Mutating a nanobody against an eL8-family ribosomal protein

The target is a ribosomal protein eL8/eL30/eS12/Gadd45 domain-containing protein from Eubacteriales: MAGTVLNMIGLARRARQVESGDAAVRSAVGRNKVRLIILAEDAAERTRKAFELVAGDAGIPLISYGSKINLGRILNKPSRSVVAIIDDNFARAIVMAMEKGGGKA

The starting binder is a nanobody (VHH) of 118 residues: QVQLVESGGGLVQPGGSLRLSCVDSRSKLYLLIPNWYRQAPGKERELVAALTPAGITKYADSVKGRFTISRDNAKNTVYLQMRDLKPEDTAVYYCNLRSIGSSVPTPWGQGTQVTVSS

Structure prediction before any mutation:
């Protein structure tokens, strides 16, 4: 069964409500556009620590989900360590799916 | 930057009640996990209560049944309703926000002092 989180990320991408990659996500955070940060579970530790601090400082929710390859694939891009959801409704849906679907806390 | 402001502490007699508040207008509180911690003199900071976005609560055994964590997303405010207070509840109380996928909390606030004395 395909993961509900992955499906929601794909829908957000098709609605153009996604930024991905280190620079784009940081820029979007600075413009107060980001509603949720998604880190690949296999992201480098340095990247993880950096974005955990970014998210904590900005009060932006953050989840760990998928792999760099999976996130790249769903976004029709090369592998991606970090993805930002811009839309509140997609962010809500993803977080709720993470909590119900055995997301990591 | 997020800056959490705790309030509502004070001096209360055993058996009394207090309601703590924690506010910050910048965070996406509705998708975060507010936590209350406390730190008594000479002791480590300990988790008291947590509340997930879906409404699931967790409490330390020592406060279960006496404390209730809640949130008001419209006011971007987290509450800790404390009832039947005991001297062992004396501590500085801190709120903090966590994500499902991160162990790194938001920056700590100054906290609010709760003193329960006979």
């Amino acid at each position: 069964m395909a993961g509900t989180v992955l499906n929601m990320i794909g829908l957000a991408r098709r609605a153009r409500q996604v930024e991905s990659g280190d620079a784009a996500v940081r820029s979007a955070v600075g413009r107060n556009k980001v509603r949720l940060i998604i880190l690949a579970e296999d992201a480098a530790e340095r990247t993880r620590k950096a974005f955990e601090l970014v998210a904590g400082d900005a009060g932006i929710p953050l989840i760990s989900y998928g792999s760099k390859i999976n996130l790249g694939r769903i976004l029709n891009k090369p592998s991606r360590s970090v993805v930002a959801i811009i839309d509140d409704n997609f962010a809500r849906a993803i977080v709720m799916a993470m909590e119900k679907g055995g997301g990591k806390a | 930057q997020v800056q959490l402001v705790e309030s509502g502490g004070g001096l209360v007699q055993p058996g009394g009640s207090l309601r703590l508040s924690c506010v910050d207008s910048r965070s996406k509180l509705y998708l975060l996990i507010p936590n209350w911690y406390r730190q008594a003199p000479g002791k480590e900071r300990e988790l008291v209560a947590a509340l997930t976005p879906a409404g699931i609560t967790k409490y330390a055994d020592s406060v279960k049944g006496r404390f209730t964590i809640s949130r008001d997303n419209a006011k971007n405010t987290v509450y800790l309703q404390m009832r039947d207070l005991k001297p062992e509840d004396t501590a500085v109380y801190y709120c903090n926000l966590r994500s499902i996928g991160s162990s790194v909390p938001t920056p700590w606030g100054q906290g609010t002092q709760v003193t329960v004395s006979s």

The site centres on target residues Gly59 to Leu62, where a loop leads into a strand. Around them lie the target's Arg35 and helical surfaces bearing Glu52 to Ala58 and Asp88 to Glu99. The nanobody meets this site with its N-terminus and all three CDR loops. Numbering is sequential along each chain and follows no antibody scheme. All structures and outcomes here are a model's predictions, plausible but untested by experiment.

Each design is made from the incumbent, the best design so far. Mutations are always in the binder.

1. Does S27A/S99K leave affinity intact? Result: No, predicted affinity drops sharply. In the incumbent, CDR1's Ser27 rests on target Gly59, while CDR3's Ser99 lies against target Pro61 and Leu62 and hydrogen-bonds to the Leu62 backbone. The mutant cannot be placed reliably on the target. A long, charged lysine may not fit where serine does, though this pair alone cannot assign blame. The starting design stays.

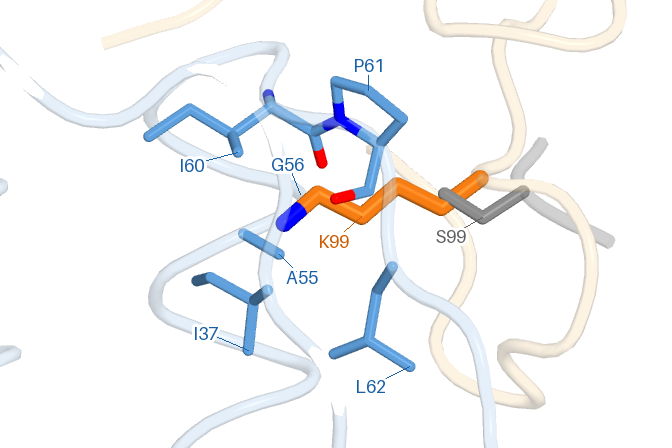
S99K laid onto the earlier design's pose, with the old side chain gray, the new one orange, and target residues including Pro61 and Leu62 blue. Only one of the repeated predictions is pictured each time, with dashes for its possible hydrogen bonds; the description keeps to bonds found in a majority of the models.

2. Following S27A alone, how does the binder compare with the incumbent? Result: It is predicted to bind better. Ala27 only grazes target Ala58 and Gly59, and binder Pro107 now settles against target Asp57. Shedding the hydroxyl may suit this spot, and the previous loss now points to S99K. S27A is carried forward.

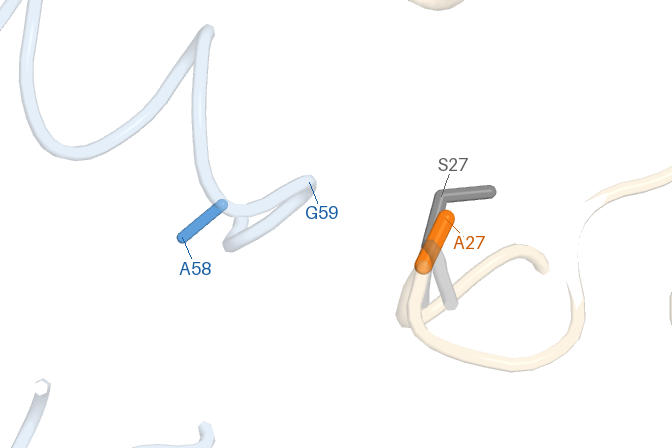
S27A beside target Ala58 and Gly59.

3. What is the verdict on K28M/Y30D: tighter, looser or the same? Result: Tighter, as modelled. Met28 keeps lysine's packing against target Arg35 and Pro61 and its backbone hydrogen bond to target Gly59, without putting a positive charge beside Arg35. Also in CDR1, Asp30 trades tyrosine's hydrogen bond to target Asp88 and packing against target Arg92 for a salt bridge with that arginine. Either improvement in charge matching could explain the gain, and both mutations are kept.

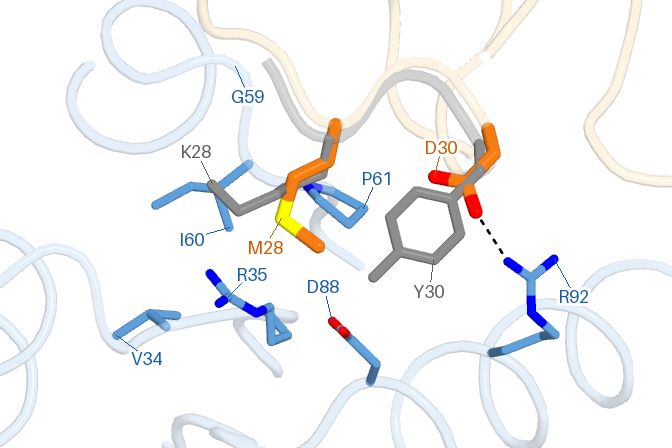
K28M/Y30D with target Arg35, Gly59, Pro61, Asp88 and Arg92.

4. Does I100V preserve affinity? Result: No, computed affinity drops. CDR3's Ile100 leans on target Glu99, whereas the shorter valine only brushes target Leu62, Ile63, Val95 and Met98. Looser packing probably outweighs a new contact between binder Thr106 and target Gly56. The incumbent stands.

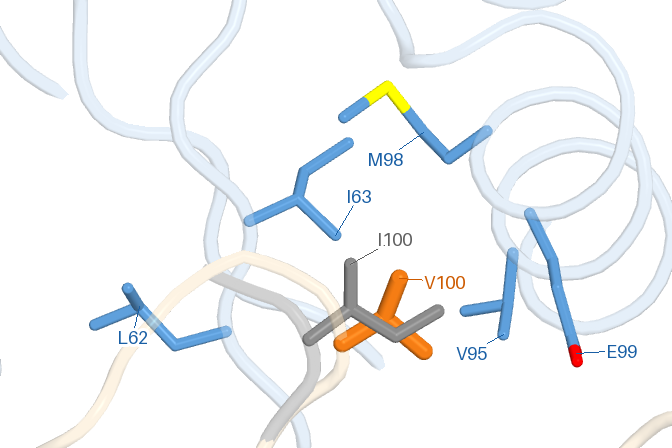
I100V among target Leu62, Ile63, Val95, Met98 and Glu99.

5. After A27I/L31N, how does binding compare with the incumbent's? Result: It is predicted to be comparable. Ile27, like alanine, hardly reaches the target. CDR1's Leu31 nestles among target Pro61, Ala91, Arg92 and Val95, of which asparagine retains Pro61 and Val95. Binder Met28 and Leu32 lose contacts with the target loop, while binder Ser102 gains one with target Leu62. The contacts do not clearly explain the even outcome, and neither mutation is kept.

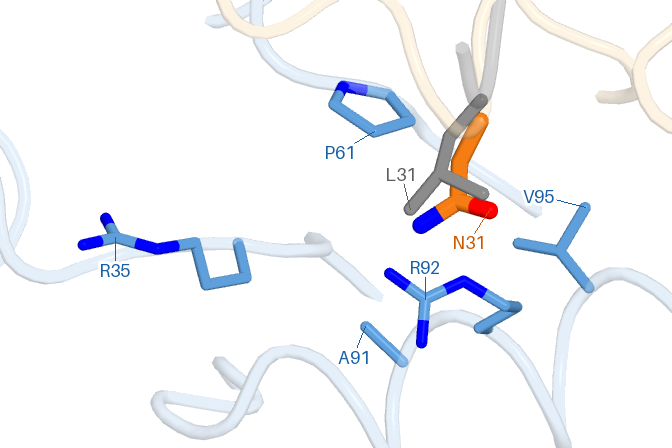
L31N with target Arg35, Pro61, Ala91, Arg92 and Val95.

6. Is binding tighter, looser or the same with D30N/P105G? Result: Tighter, by prediction. Asn30 gives up the salt bridge and merely skims target Arg92. In CDR3, Gly105 touches target Gly56 as lightly as proline does, and binder Pro53 loses its packing against target Val95 and Met96. These contacts do not explain a gain, although glycine might let CDR3 relax. Both mutations join the incumbent.

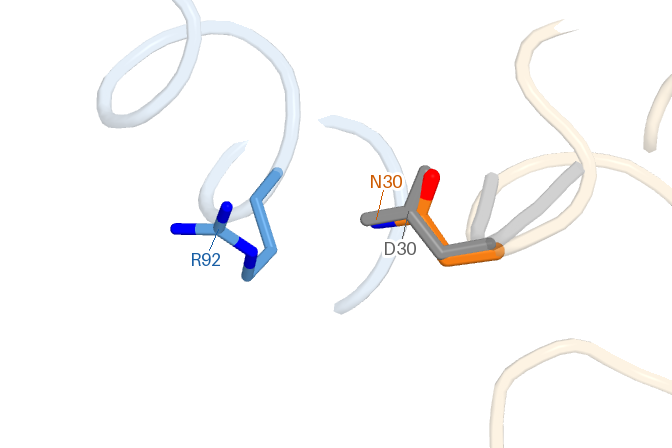
D30N beside target Arg92.

7. Does T52A/V104A leave affinity intact? Result: No, predicted affinity falls steeply. In CDR2, Ala52 lacks the hydroxyl with which threonine hydrogen-bonds to target Glu99. In CDR3, Ala104 still meets target Glu52 but offers less surface than valine, and binder Leu31 loses contact with target Val95. The missing bond, the reduced bulk or both may be responsible. The incumbent stays.

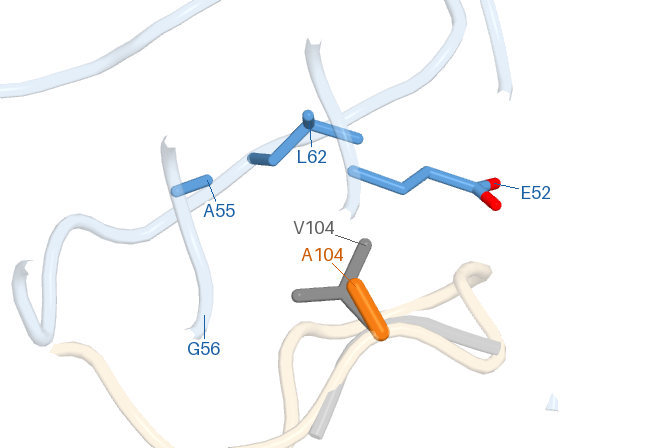
V104A with target Glu52, Ala55, Gly56 and Leu62.

8. Following A54R/I56K in CDR2, how does the binder compare? Result: It is expected to bind about as well as the incumbent. Arg54 keeps alanine's backbone hydrogen bond and packing with target Glu99 and adds a hydrogen bond to the backbone of target Met96. Binder Pro53 also regains target Val95 and Met96. However, the arginine lies against target Lys100, where repulsion may cancel these gains. Lys56, like isoleucine, only grazes target Glu99. Neither mutation is adopted.

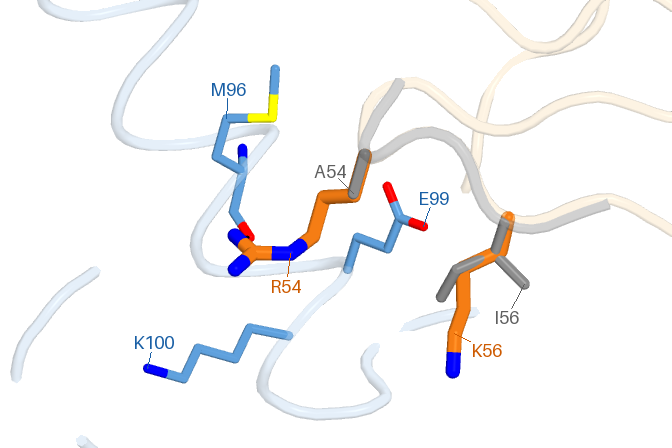
A54R/I56K near target Met96, Glu99 and Lys100.

9. What is the verdict on I100V/S103N: tighter, looser or the same? Result: About the same, as computed. Here Val100 sits against target Val95, Met98 and Glu99, while Asn103 loses serine's faint contact with target Glu52. Binder Ser102 gains a hydrogen bond to the target's Leu62 backbone, but binder Leu31 and Ala54 lose some packing. Since I100V alone hurts an earlier incumbent, S103N or the mutations adopted since may compensate. The incumbent is unchanged.

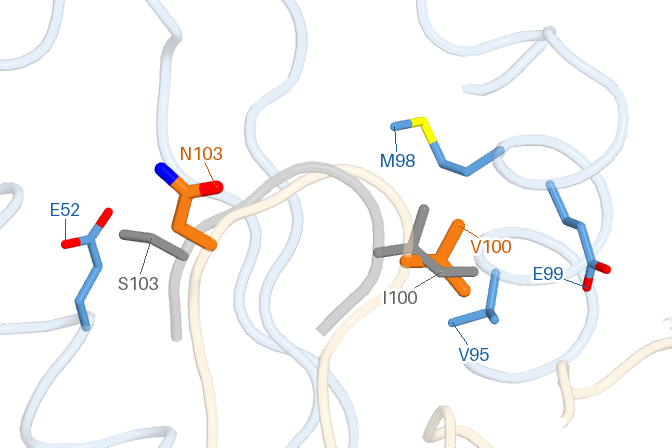
I100V/S103N with target Glu52, Val95, Met98 and Glu99.

10. Does L31I/V104A preserve affinity? Result: No, modelled affinity drops greatly. No reliable pose emerges, so the new contacts are unknown. Isoleucine branches closer to the backbone than leucine and may fit poorly between target Pro61 and Val95. Yet V104A, which trims the side chain against target Glu52, also appears in design 7 and could account for the loss. Both are discarded.

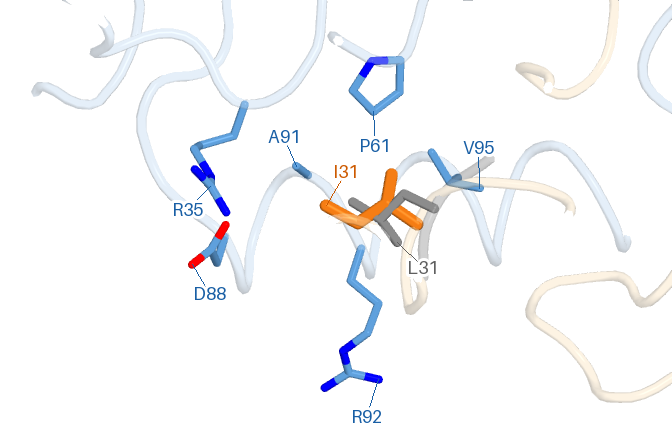
L31I among target residues including Pro61, Ala91, Arg92 and Val95.

11. With N30L/T106G, how does the binder compare with the incumbent? Result: It is predicted to bind far worse. Leu30 stays as marginal to target Arg92 as asparagine. Gly106 loses threonine's light touch on target Gly56 and Gly59, and neighbouring binder Pro107 leaves target Asp57, although binder Pro53 regains target Val95. Threonine may help hold CDR3 in shape, but its effect is not isolated. The incumbent stands.

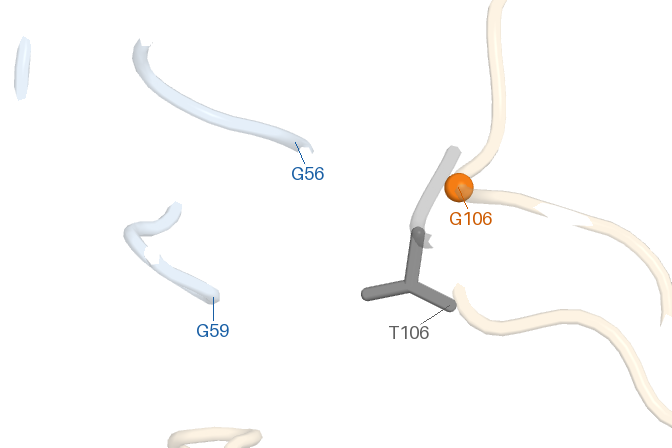
T106G beside target Gly56 and Gly59.

12. Is binding tighter, looser or the same with L31A/V104L? Result: Much looser, by prediction. The model finds no dependable pose. Alanine would remove most of the side chain facing target Pro61 and Val95, while leucine would add bulk against target Glu52. Since position 31 accepts asparagine in design 5, position 104 again comes under suspicion, without proof. Neither mutation is kept.

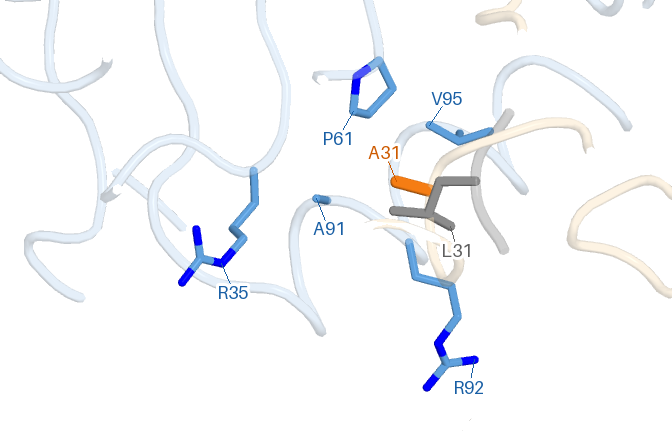
L31A among target residues including Pro61, Ala91, Arg92 and Val95.

13. Does S102N/T106D leave affinity intact? Result: No, predicted affinity falls sharply. CDR3's Ser102 brushes target Glu52 and Leu62, and asparagine brushes only the latter. Asp106 makes no lasting contact. Binder Pro107 again leaves target Asp57 and binder Leu32 leaves target Gly59, despite added packing by binder Pro53 and Ile100. The parallel with design 11 suggests that losing threonine matters. The incumbent stays.

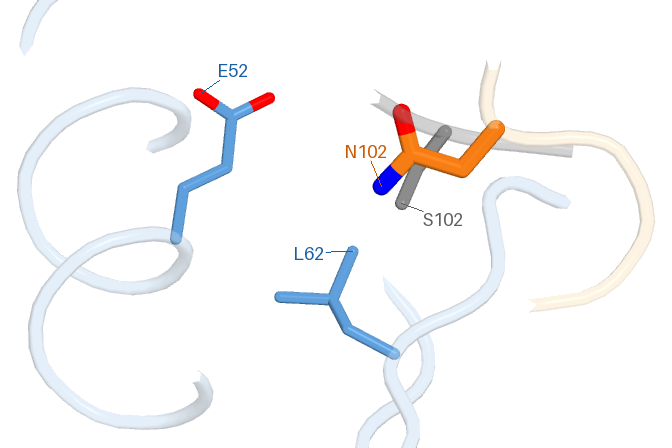
S102N near target Glu52 and Leu62.

14. Following A27S, how does the binder compare? Result: It is computed to bind worse than the incumbent. Alanine grazes target Gly59, and serine grazes target Ala58 as well, a difference that explains little. Still, the reversal agrees with design 2, perhaps because the hydroxyl finds no partner on the target. Ala27 remains.

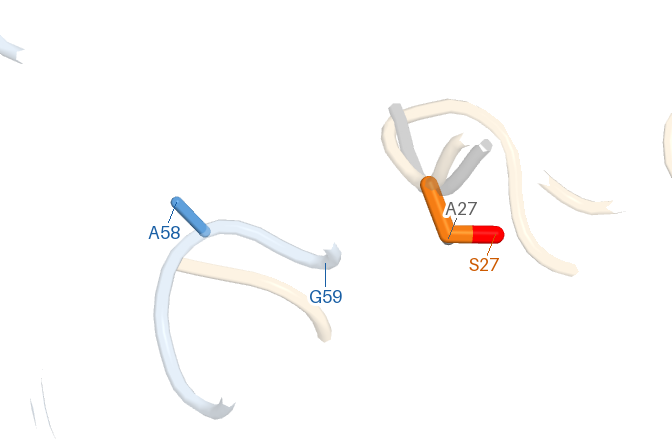
A27S beside target Ala58 and Gly59.

15. What is the verdict on P34T: tighter, looser or the same? Result: Looser, as modelled. Neither residue at this CDR1 position holds a contact with the target, and new packing of binder Pro53 against target Val95 does not explain a loss. Proline may act indirectly by restraining the loop's backbone. It is retained.

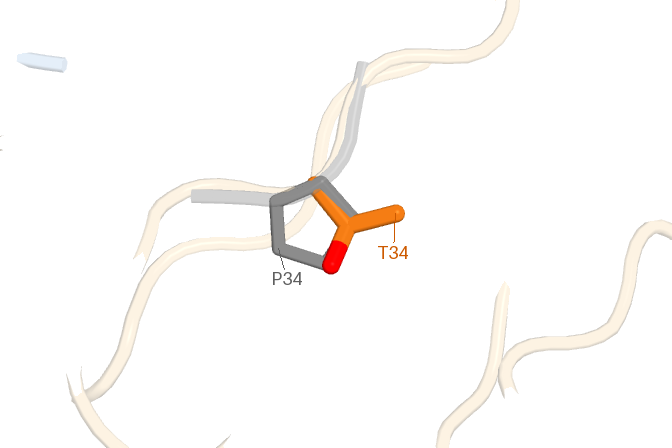
P34T, with no target residue near enough to be drawn.

16. Does R26Y/M28Y preserve affinity? Result: No, predicted affinity drops heavily. Tyr26, like arginine, scarcely meets target Ala58. Tyr28 lies against target Arg35, Gly59, Ile60 and Pro61 and hydrogen-bonds to the backbone of target Val34. However, methionine's backbone bond to target Gly59 is gone, and binder Gln1 leaves target Asp57. The added rings may shift CDR1 out of position. Neither mutation is kept.

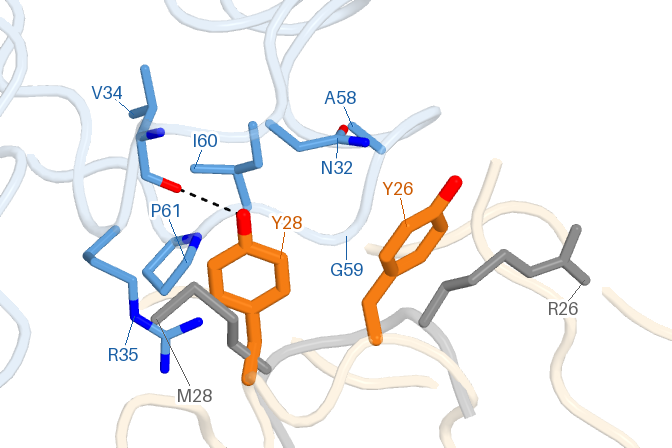
R26Y/M28Y with target residues including Val34, Arg35, Ala58, Gly59 and Pro61.

The best overall is design 6, which carries S27A/K28M/Y30N/P105G relative to the start. It is predicted to bind far better than the starting nanobody, with a confidently modelled interface.

Its sequence is: QVQLVESGGGLVQPGGSLRLSCVDSRAMLNLLIPNWYRQAPGKERELVAALTPAGITKYADSVKGRFTISRDNAKNTVYLQMRDLKPEDTAVYYCNLRSIGSSVGTPWGQGTQVTVSS

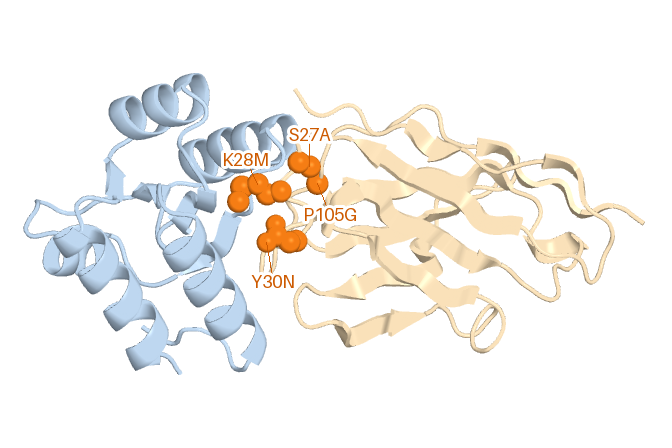
The whole final complex, with the target pale blue, the binder pale orange and side chains that differ from the start as orange spheres.

What does this target want from a binder? The predictions favor backbone hydrogen bonds surrounded by moderately sized, mostly nonpolar side chains. Binder Val2, Met28 and Ser99 bond to the backbones of target Asp57, Gly59 and Leu62 respectively, while binder Met28, Leu31 and Leu32 gather around target Pro61. On one flank, binder Thr52, Ala54 and Ile100 engage target Glu99. On the other, binder Val104 meets target Glu52, and binder Gln1 and Pro107 meet target Asp57.

In the binder, single mutations support alanine over serine at 27, proline over threonine at 34 and, depending on context, isoleucine over valine at 100. Paired mutations suggest, less firmly, a flexible uncharged side chain at 28, a small polar one at 30, serine at 99, valine at 104, glycine at 105 and threonine at 52 and 106. The predictions argue against lysine at 99, tyrosines at 26 and 28 together, and resizing Val104, and they give no reason to place positive charge beside target Arg35 or Lys100.